# Fitting a nanobody to a DUF4224 protein

A helix-borne phenylalanine, with leucines and a methionine for company, gives this site a greasy patch amid charged side chains. The target is a DUF4224 domain-containing protein from Castellaniella, possibly just one domain of it, and the binder is a 126-residue nanobody.

Target sequence: MPETGILLTRAQLEELTGTKQPARMADWLEQRHWVYEPATRRGEIPRVSRQHFEARMSGKSNTPRRNGPRLDFLTAR

Starting nanobody: QVQLVESGGGLVQAGGSLRLSCAVSGRTSGIGGYGWFRQAPGKEREFVAGIQPVLGTTYVADSAKGRFTISRDNAKNSVYLQMDSLKPEDTALYYCAAKLKDNYGEYDSPSGYDYWGQGTQVTVSS

Backbone model:
Amino acid sequence: MPETGILLTRAQLEELTGTKQPARMADWLEQRHWVYEPATRRGEIPRVSRQHFEARMSGKSNTPRRNGPRLDFLTAR
Amino acid sequence: QVQLVESGGGLVQAGGSLRLSCAVSGRTSGIGGYGWFRQAPGKEREFVAGIQPVLGTTYVADSAKGRFTISRDNAKNSVYLQMDSLKPEDTALYYCAAKLKDNYGEYDSPSGYDYWGQGTQVTVSS
């Protein structure tokens, strides 16, 4: 699907992570367990899909909670 | 460290319109979402509309779809709820709320929000 290749822009990642430095963006995402694809070249931003971002921020992704119960129950909600 | 102050409530006749404002102050860099909720006497607080500031994605409760619009003015640090075609059942205390980026709670649940304003009353007469 072409829409699955739609990524957050640099400006959107800057707003999300609070930094303009790609390495610090990646650190921010890693520390918070975001799903992203690391940059393949220096100076490039990490790649975060719009779909994953929206799912995470909506709270409707059925991903494991930080201190929630068993993981496999989320799909039955 | 985040403060929300609602305004714009009041008395309006059915079919009328109101625009609610939510002034946001404090450390806003950590906020990952905003929402409007409402609570009528004897009822639980219910979701009305929400906005995700990074992408501008909006959500509207079924009861308000086509009538209410949420928007954000980044320059003014303000969130708005435009309410059109108001009905007596829209009468409630309306709350602005903010959720932190690290809050994985659902956008339509009060437990998914970290900061709350004091509310502004909307009364719709028939």

Every structure and outcome here reflects a prediction model's reading of the interface, and none is a laboratory measurement. Numbering is sequential along each chain, without an antibody scheme.

At the start, the nanobody's CDR2 lies against target Phe53, while CDR3 reaches Leu16, Arg32 and the stretch from Arg56 to Lys60. Each trial mutates the best design so far, called the reference.

## 1. Val54→Ile

Val54, in CDR2, rests against the target's Gln12, Glu15 and Phe53. With isoleucine, computed binding goes up, and this becomes the reference. Ile54 keeps those neighbours and also reaches Leu16, so its extra carbon probably fills a small hydrophobic gap.

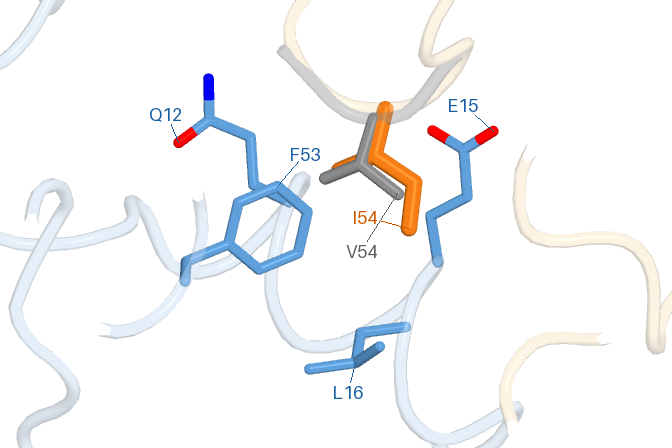
Val54→Ile beside target Gln12, Glu15, Leu16 and Phe53, with the old side chain gray, the new one orange and the target's residues blue. Only one of the repeated predictions is pictured each time, with dashes for its possible hydrogen bonds; the text counts only contacts that most of the models share.

## 2. Tyr59→Leu

Tyr59 of CDR2 only grazes target Glu54 and Ser58. The leucine variant ranks far lower and is dropped. The model cannot place it reliably on the target. Such light contacts do not explain the loss, though the flat ring may help support the binder's own loops.

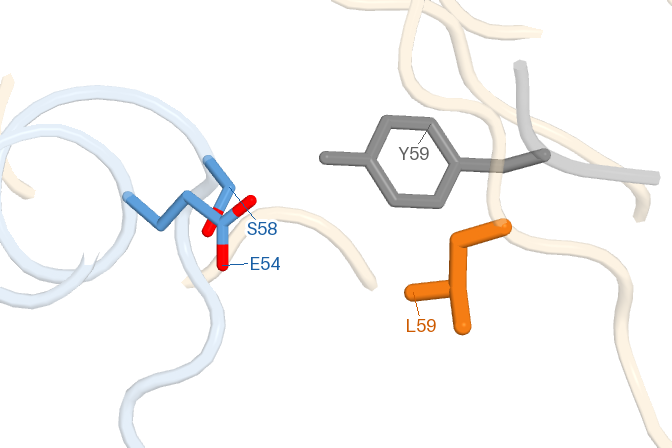
Tyr59→Leu with target Glu54 and Ser58.

## 3. Tyr59→Gln and Asp102→Ala

The same tyrosine changes along with CDR3's Asp102, which forms a salt bridge to target Arg32. Computed binding goes down sharply, and the reference stands. No dependable complex emerges. Losing the ring, the charge or both could be responsible.

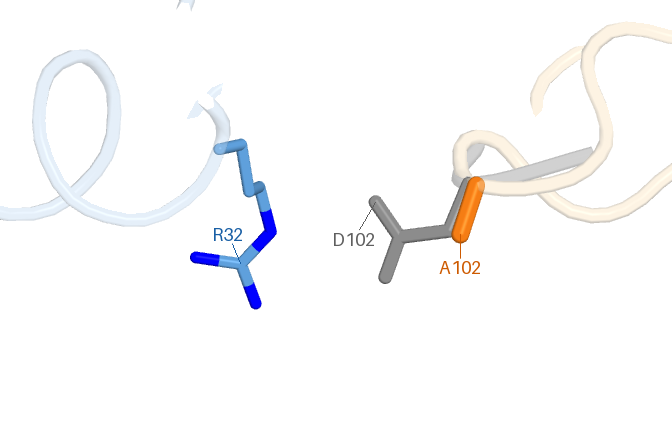
Asp102→Ala with target Arg32, the variant laid onto the earlier design's pose.

## 4. Gly105→Lys

Gly105 in CDR3 just brushes target Ser58 and Gly59. Lysine leaves the ranking essentially unchanged and is not kept. It makes the same faint contacts, suggesting that its long side chain finds room but no partner.

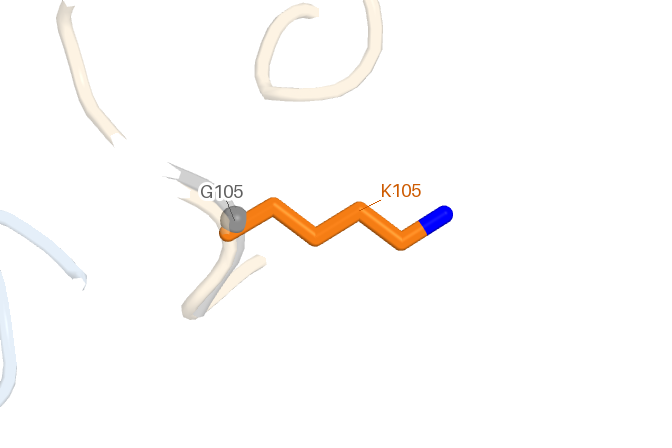
Gly105→Lys, with no target residue close enough to draw.

## 5. Gln52→Leu and Tyr107→Ile

Gln52 in CDR2 lies against target Phe53. Tyr107 in CDR3 contacts Ser58 and Lys60, and its backbone hydrogen-bonds to that of Ser58. The pair scores far above the reference and replaces it.

Leu52 touches both Phe53 and Met57, while Ile107 holds on to Ser58 but leaves Lys60. Elsewhere in the binder, Tyr59 settles against Ser58, Lys99 meets Met57 and hydrogen-bonds to its backbone, and Glu106 no longer leans on Lys60. Replacing a polar amide with hydrocarbon plausibly suits the Phe53–Met57 surface, but the two mutations share the credit.

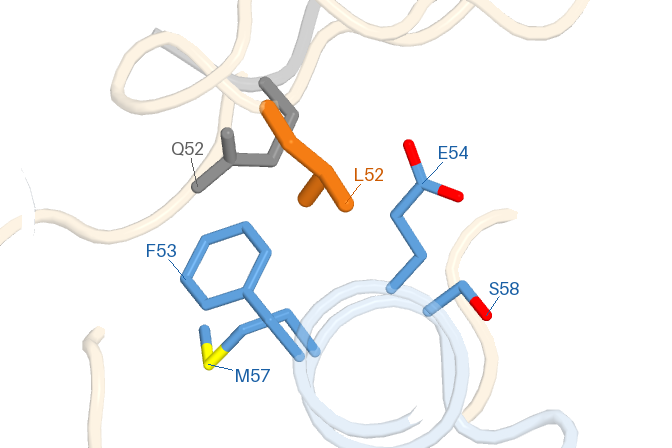
Gln52→Leu with target Phe53, Glu54, Met57 and Ser58.

## 6. Gly32→Ser and Thr57→Arg

Gly32 of CDR1 skims target Met57, and CDR2's Thr57 sits against Glu54 and hydrogen-bonds to it. This variant ranks lower and is set aside.

Ser32 remains peripheral, Arg57 forms a salt bridge to Glu54, and the Ile54 backbone gains a hydrogen bond to Gln12. However, binder Leu55 loses Gln12 and Lys99 loses Met57. The new charge pair apparently fails to repay the disturbed fit, which either mutation could cause.

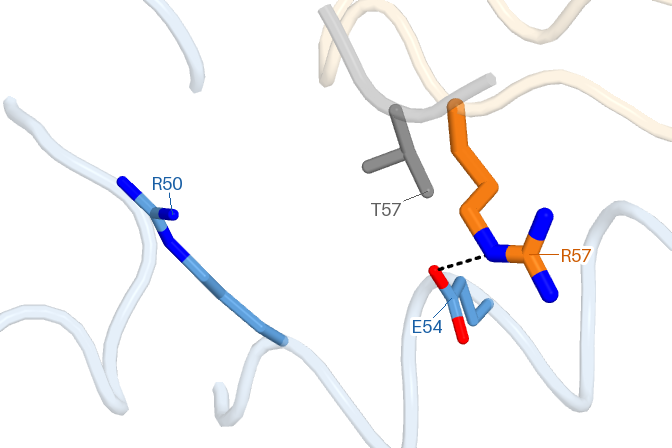
Thr57→Arg with target Arg50 and Glu54.

## 7. Ile54→His and Asp102→Gly

Ile54 nestles among target Gln12, Glu15, Leu16 and Phe53, while Asp102 pairs with Arg32. Computed binding goes down steeply, so neither mutation survives. The docking is too uncertain to read. A polar ring may fit badly in the isoleucine's niche, and glycine both removes a charge and may loosen CDR3.

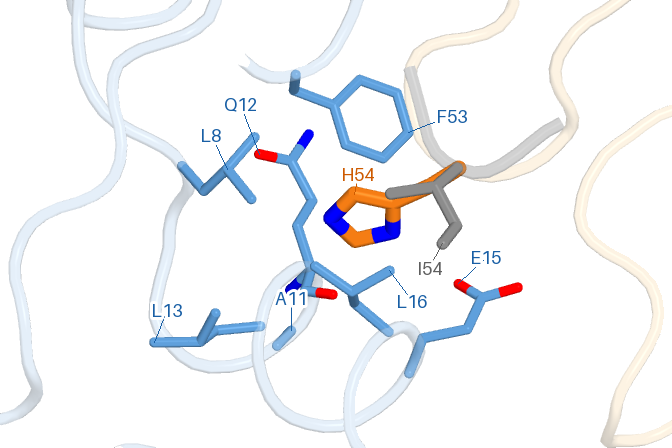
Ile54→His, laid onto the earlier design's pose, among target residues including Gln12, Glu15, Leu16 and Phe53.

## 8. Ile54→Leu and Leu100→Arg

Ile54 leaves that same niche, and CDR3's Leu100 gives up a glancing contact with target Met57. The result ranks about level with the reference, which stays.

Leu54 no longer reaches Leu16, Arg100 remains marginal, and binder Tyr104 gains Met57. The Asp102–Arg32 salt bridge disappears at no evident net cost, so that bridge may be dispensable when other contacts compensate.

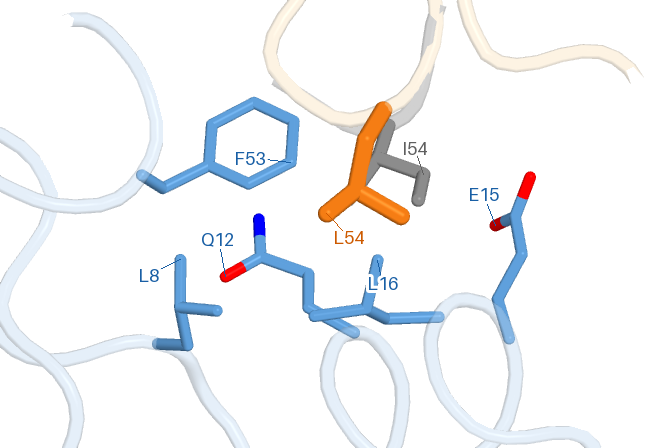
Ile54→Leu with target Leu8, Gln12, Glu15, Leu16 and Phe53.

## 9. Tyr59→Phe

In the current reference, Tyr59 rests on target Ser58. Computed binding holds steady with phenylalanine, and tyrosine is retained. Phe59 makes the same contact. Set beside the leucine result, this suggests that the aromatic ring matters and the hydroxyl adds little.

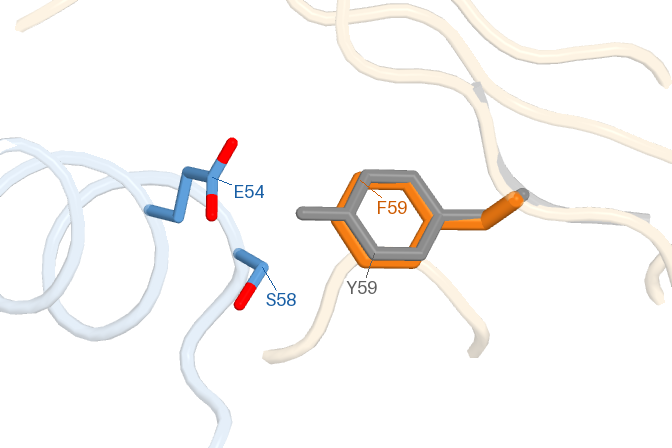
Tyr59→Phe with target Glu54 and Ser58.

## 10. Leu52→Trp and Tyr104→Val

Leu52 covers target Phe53 and Met57. Tyr104 in CDR3 hydrogen-bonds to Trp34 and lies along Arg56. The variant scores far below the reference and is discarded. Its position on the target is unresolved. Tryptophan may crowd the interface, while valine lacks both the tyrosine's reach and its hydroxyl.

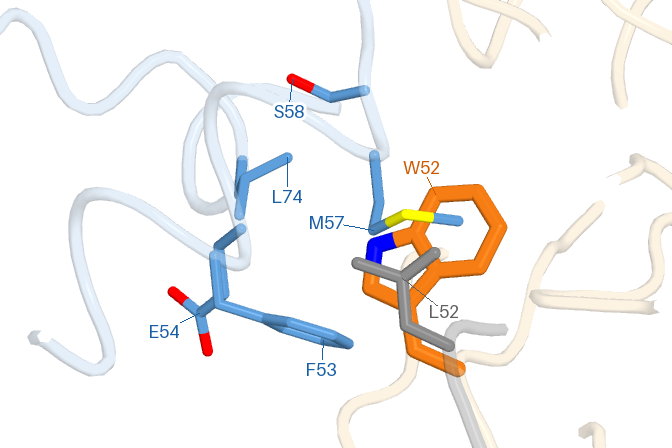
Leu52→Trp with target residues including Phe53, Glu54, Met57 and Ser58.

## 11. Leu52→Tyr

This time only Leu52, the partner of target Phe53 and Met57, changes. Computed binding goes down a long way, and leucine stays. Again the model finds no convincing arrangement. Since this mutation is isolated, it strengthens the inference that a bulky ring does not fit here.

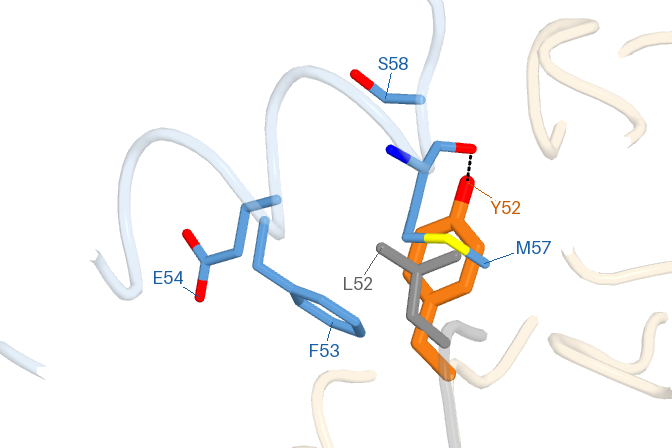
Leu52→Tyr with target Phe53, Glu54, Met57 and Ser58.

## 12. Gly32→Ser and Lys101→Asn

Gly32 is at the fringe of target Met57. Lys101 in CDR3 lies against Leu16 and hydrogen-bonds to the backbone of Glu15 and Leu16. Together the mutations rank far lower and are not carried forward.

Asn101 keeps the Leu16 hydrogen bond and touches Trp28, but loses Glu15. Binder Tyr104 gains Met57, and the Asp102 salt bridge breaks. Lysine's length and charge probably suit the carbonyls at this helix end better. Still, Ser32, whose contact remains faint, appears in two lower-ranked variants and may contribute.

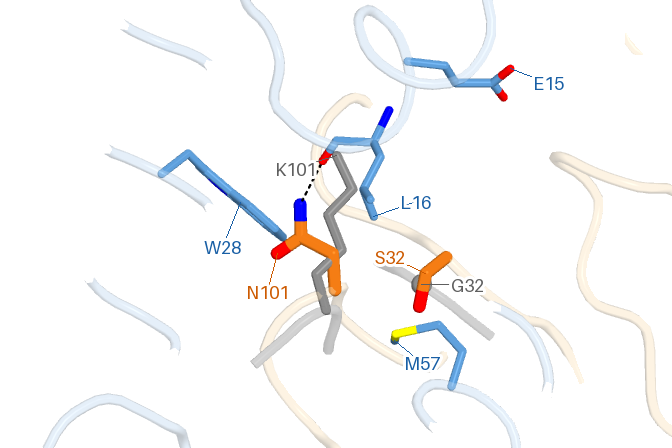
Lys101→Asn and Gly32→Ser with target Glu15, Leu16, Trp28 and Met57.

## 13. Leu52→Ile and Asp102→Glu

Leu52 sits on target Phe53 and Met57, and Asp102 pairs with Arg32. The variant scores below the reference, which is retained.

Glu102 preserves the salt bridge, and Ile52 adds Ser58 to its neighbours. Binder Lys101 picks up Met57, but Lys99 lets go of it and Thr57 lies less snugly against Glu54. Isoleucine branches nearer the backbone and may shift the loops, though this trial cannot separate the two mutations.

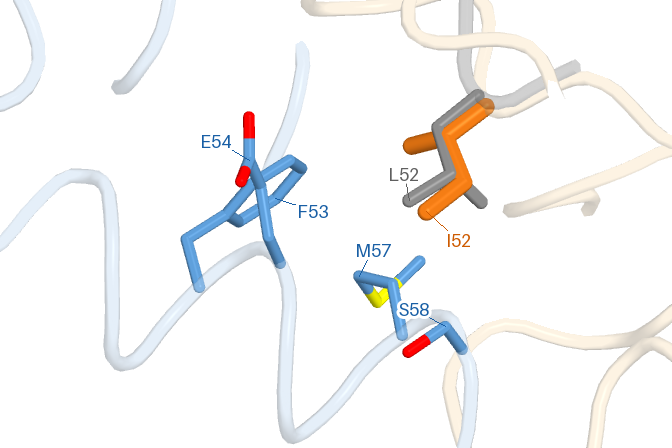
Leu52→Ile with target Phe53, Glu54, Met57 and Ser58.

## 14. Leu100→Thr and Gly105→Lys

Both CDR3 residues are at the margin, Leu100 near target Met57 and Gly105 near Met57, Ser58 and Gly59. Computed binding goes up, making this the new reference.

Neither new side chain engages the target more closely. Instead, binder Lys101 gains Trp28 and Tyr104 gains Met57, which suggests a better-seated loop. Lys105 alone was neutral in an earlier background, so the gain could come from Thr100 or from the combination.

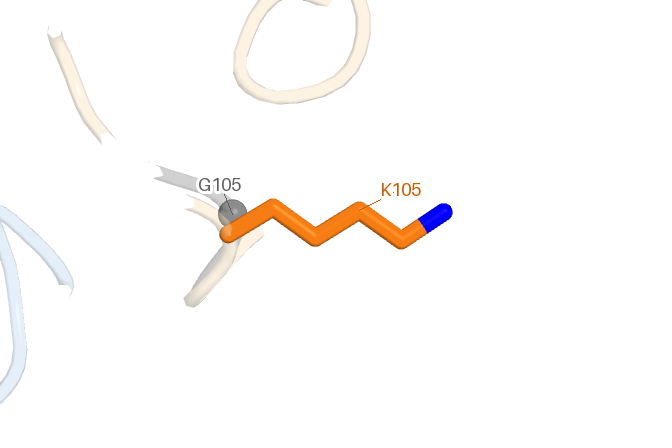
Gly105→Lys, with no target residue near enough to be shown.

## 15. Asp102→Glu

The acid facing target Arg32 is now lengthened on its own. The ranking hardly moves, and aspartate stays. Glu102 keeps the salt bridge and also rests against the arginine. Either acid seems to serve, which points to Ile52 as the likelier cause of the drop in trial 13.

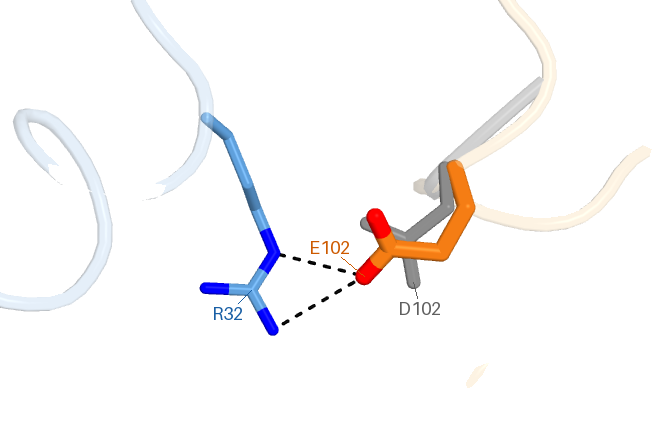
Asp102→Glu with target Arg32.

## 16. Asp108→Asn

Asp108 in CDR3 forms a salt bridge with target Lys60. The neutral amide scores on a par with the reference and is not adopted. Asn108 only brushes the lysine. The bridge appears to be worth little, perhaps because water competes for it.

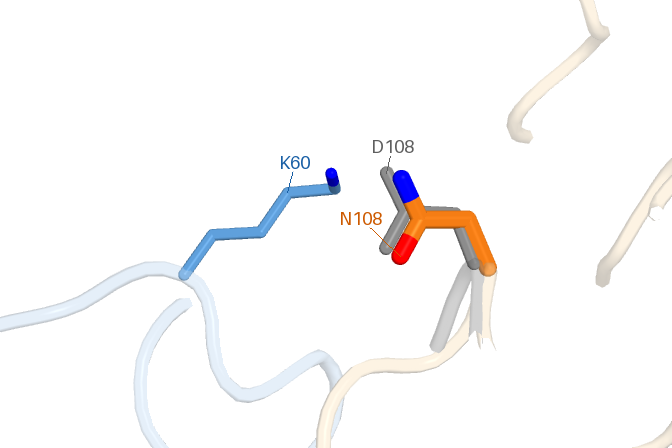
Asp108→Asn with target Lys60.

## 17. Asp108→Ser

The same partner of target Lys60 is shortened to serine. Computed binding is about the same, and the reference is unchanged. Ser108 makes no persistent contact with the target, further evidence that this edge contributes little.

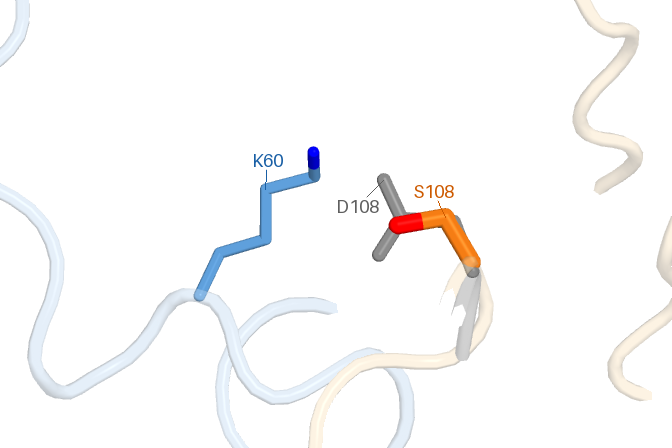
Asp108→Ser with target Lys60.

## 18. Asp102→Asn and Asn103→Tyr

Asp102 pairs with target Arg32, while its CDR3 neighbour Asn103 only skims Met57. This variant ranks far lower and is left behind. The prediction settles on no trustworthy complex. The missing charge, the added bulk or an altered loop shape could each be the cause.

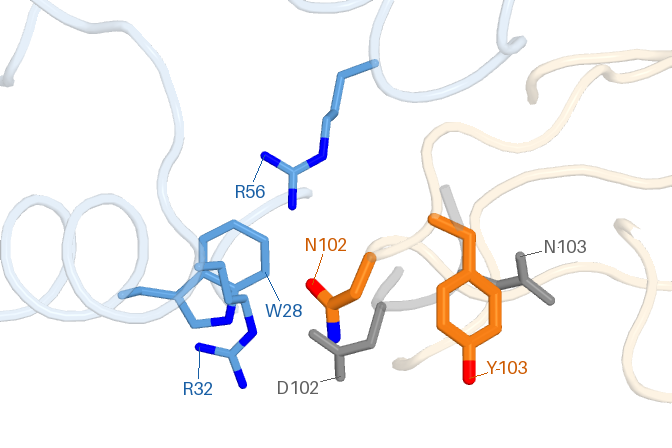
Asp102→Asn and Asn103→Tyr with target Trp28, Arg32 and Arg56.

## The resulting design

The best design comes from trial 14 and carries Gln52→Leu, Val54→Ile, Leu100→Thr, Gly105→Lys and Tyr107→Ile. It ranks far higher than the start, and its interface is predicted with confidence.

Final nanobody: QVQLVESGGGLVQAGGSLRLSCAVSGRTSGIGGYGWFRQAPGKEREFVAGILPILGTTYVADSAKGRFTISRDNAKNSVYLQMDSLKPEDTALYYCAAKTKDNYKEIDSPSGYDYWGQGTQVTVSS

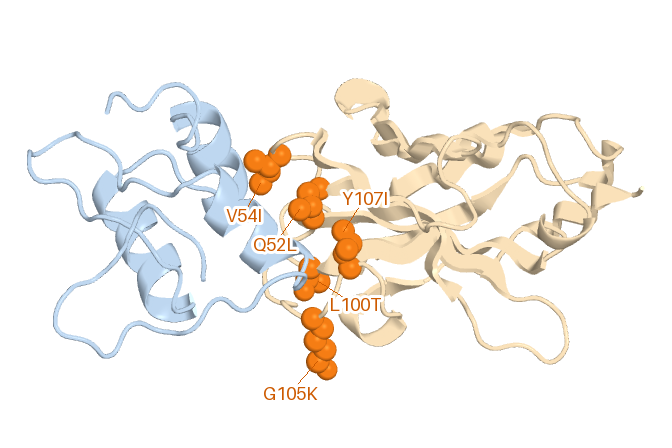
The final complex, with the target pale blue, the binder pale orange and side chains that differ from the start as orange spheres.

## What this target wants

The predictions favor medium-sized aliphatic side chains around target Phe53: leucine at binder position 52, isoleucine or perhaps leucine at 54, and the untested Leu55 alongside. They also favor an aromatic ring at 59. In the best model, binder Thr57 hydrogen-bonds to Glu54, Lys99 and Lys101 bond to the target's backbone, Tyr104 spans Trp34, Arg56 and Met57, and Ile107 pairs with the backbone of Ser58.

An acid at 102, opposite Arg32, is the safer choice. Every variant without one falls sharply, although each carries a second mutation and the bridge itself is not always needed. The charge at 108 looks optional, while 100 and 105 have room to vary and may tune the loop.

The predictions argue against large rings at 52 and against losing the ring at 59. Less certainly, they disfavor isoleucine at 52, histidine at 54, serine at 32, a shorter side chain at 101, and any new salt bridge that comes at the expense of the fit around Phe53 and Met57.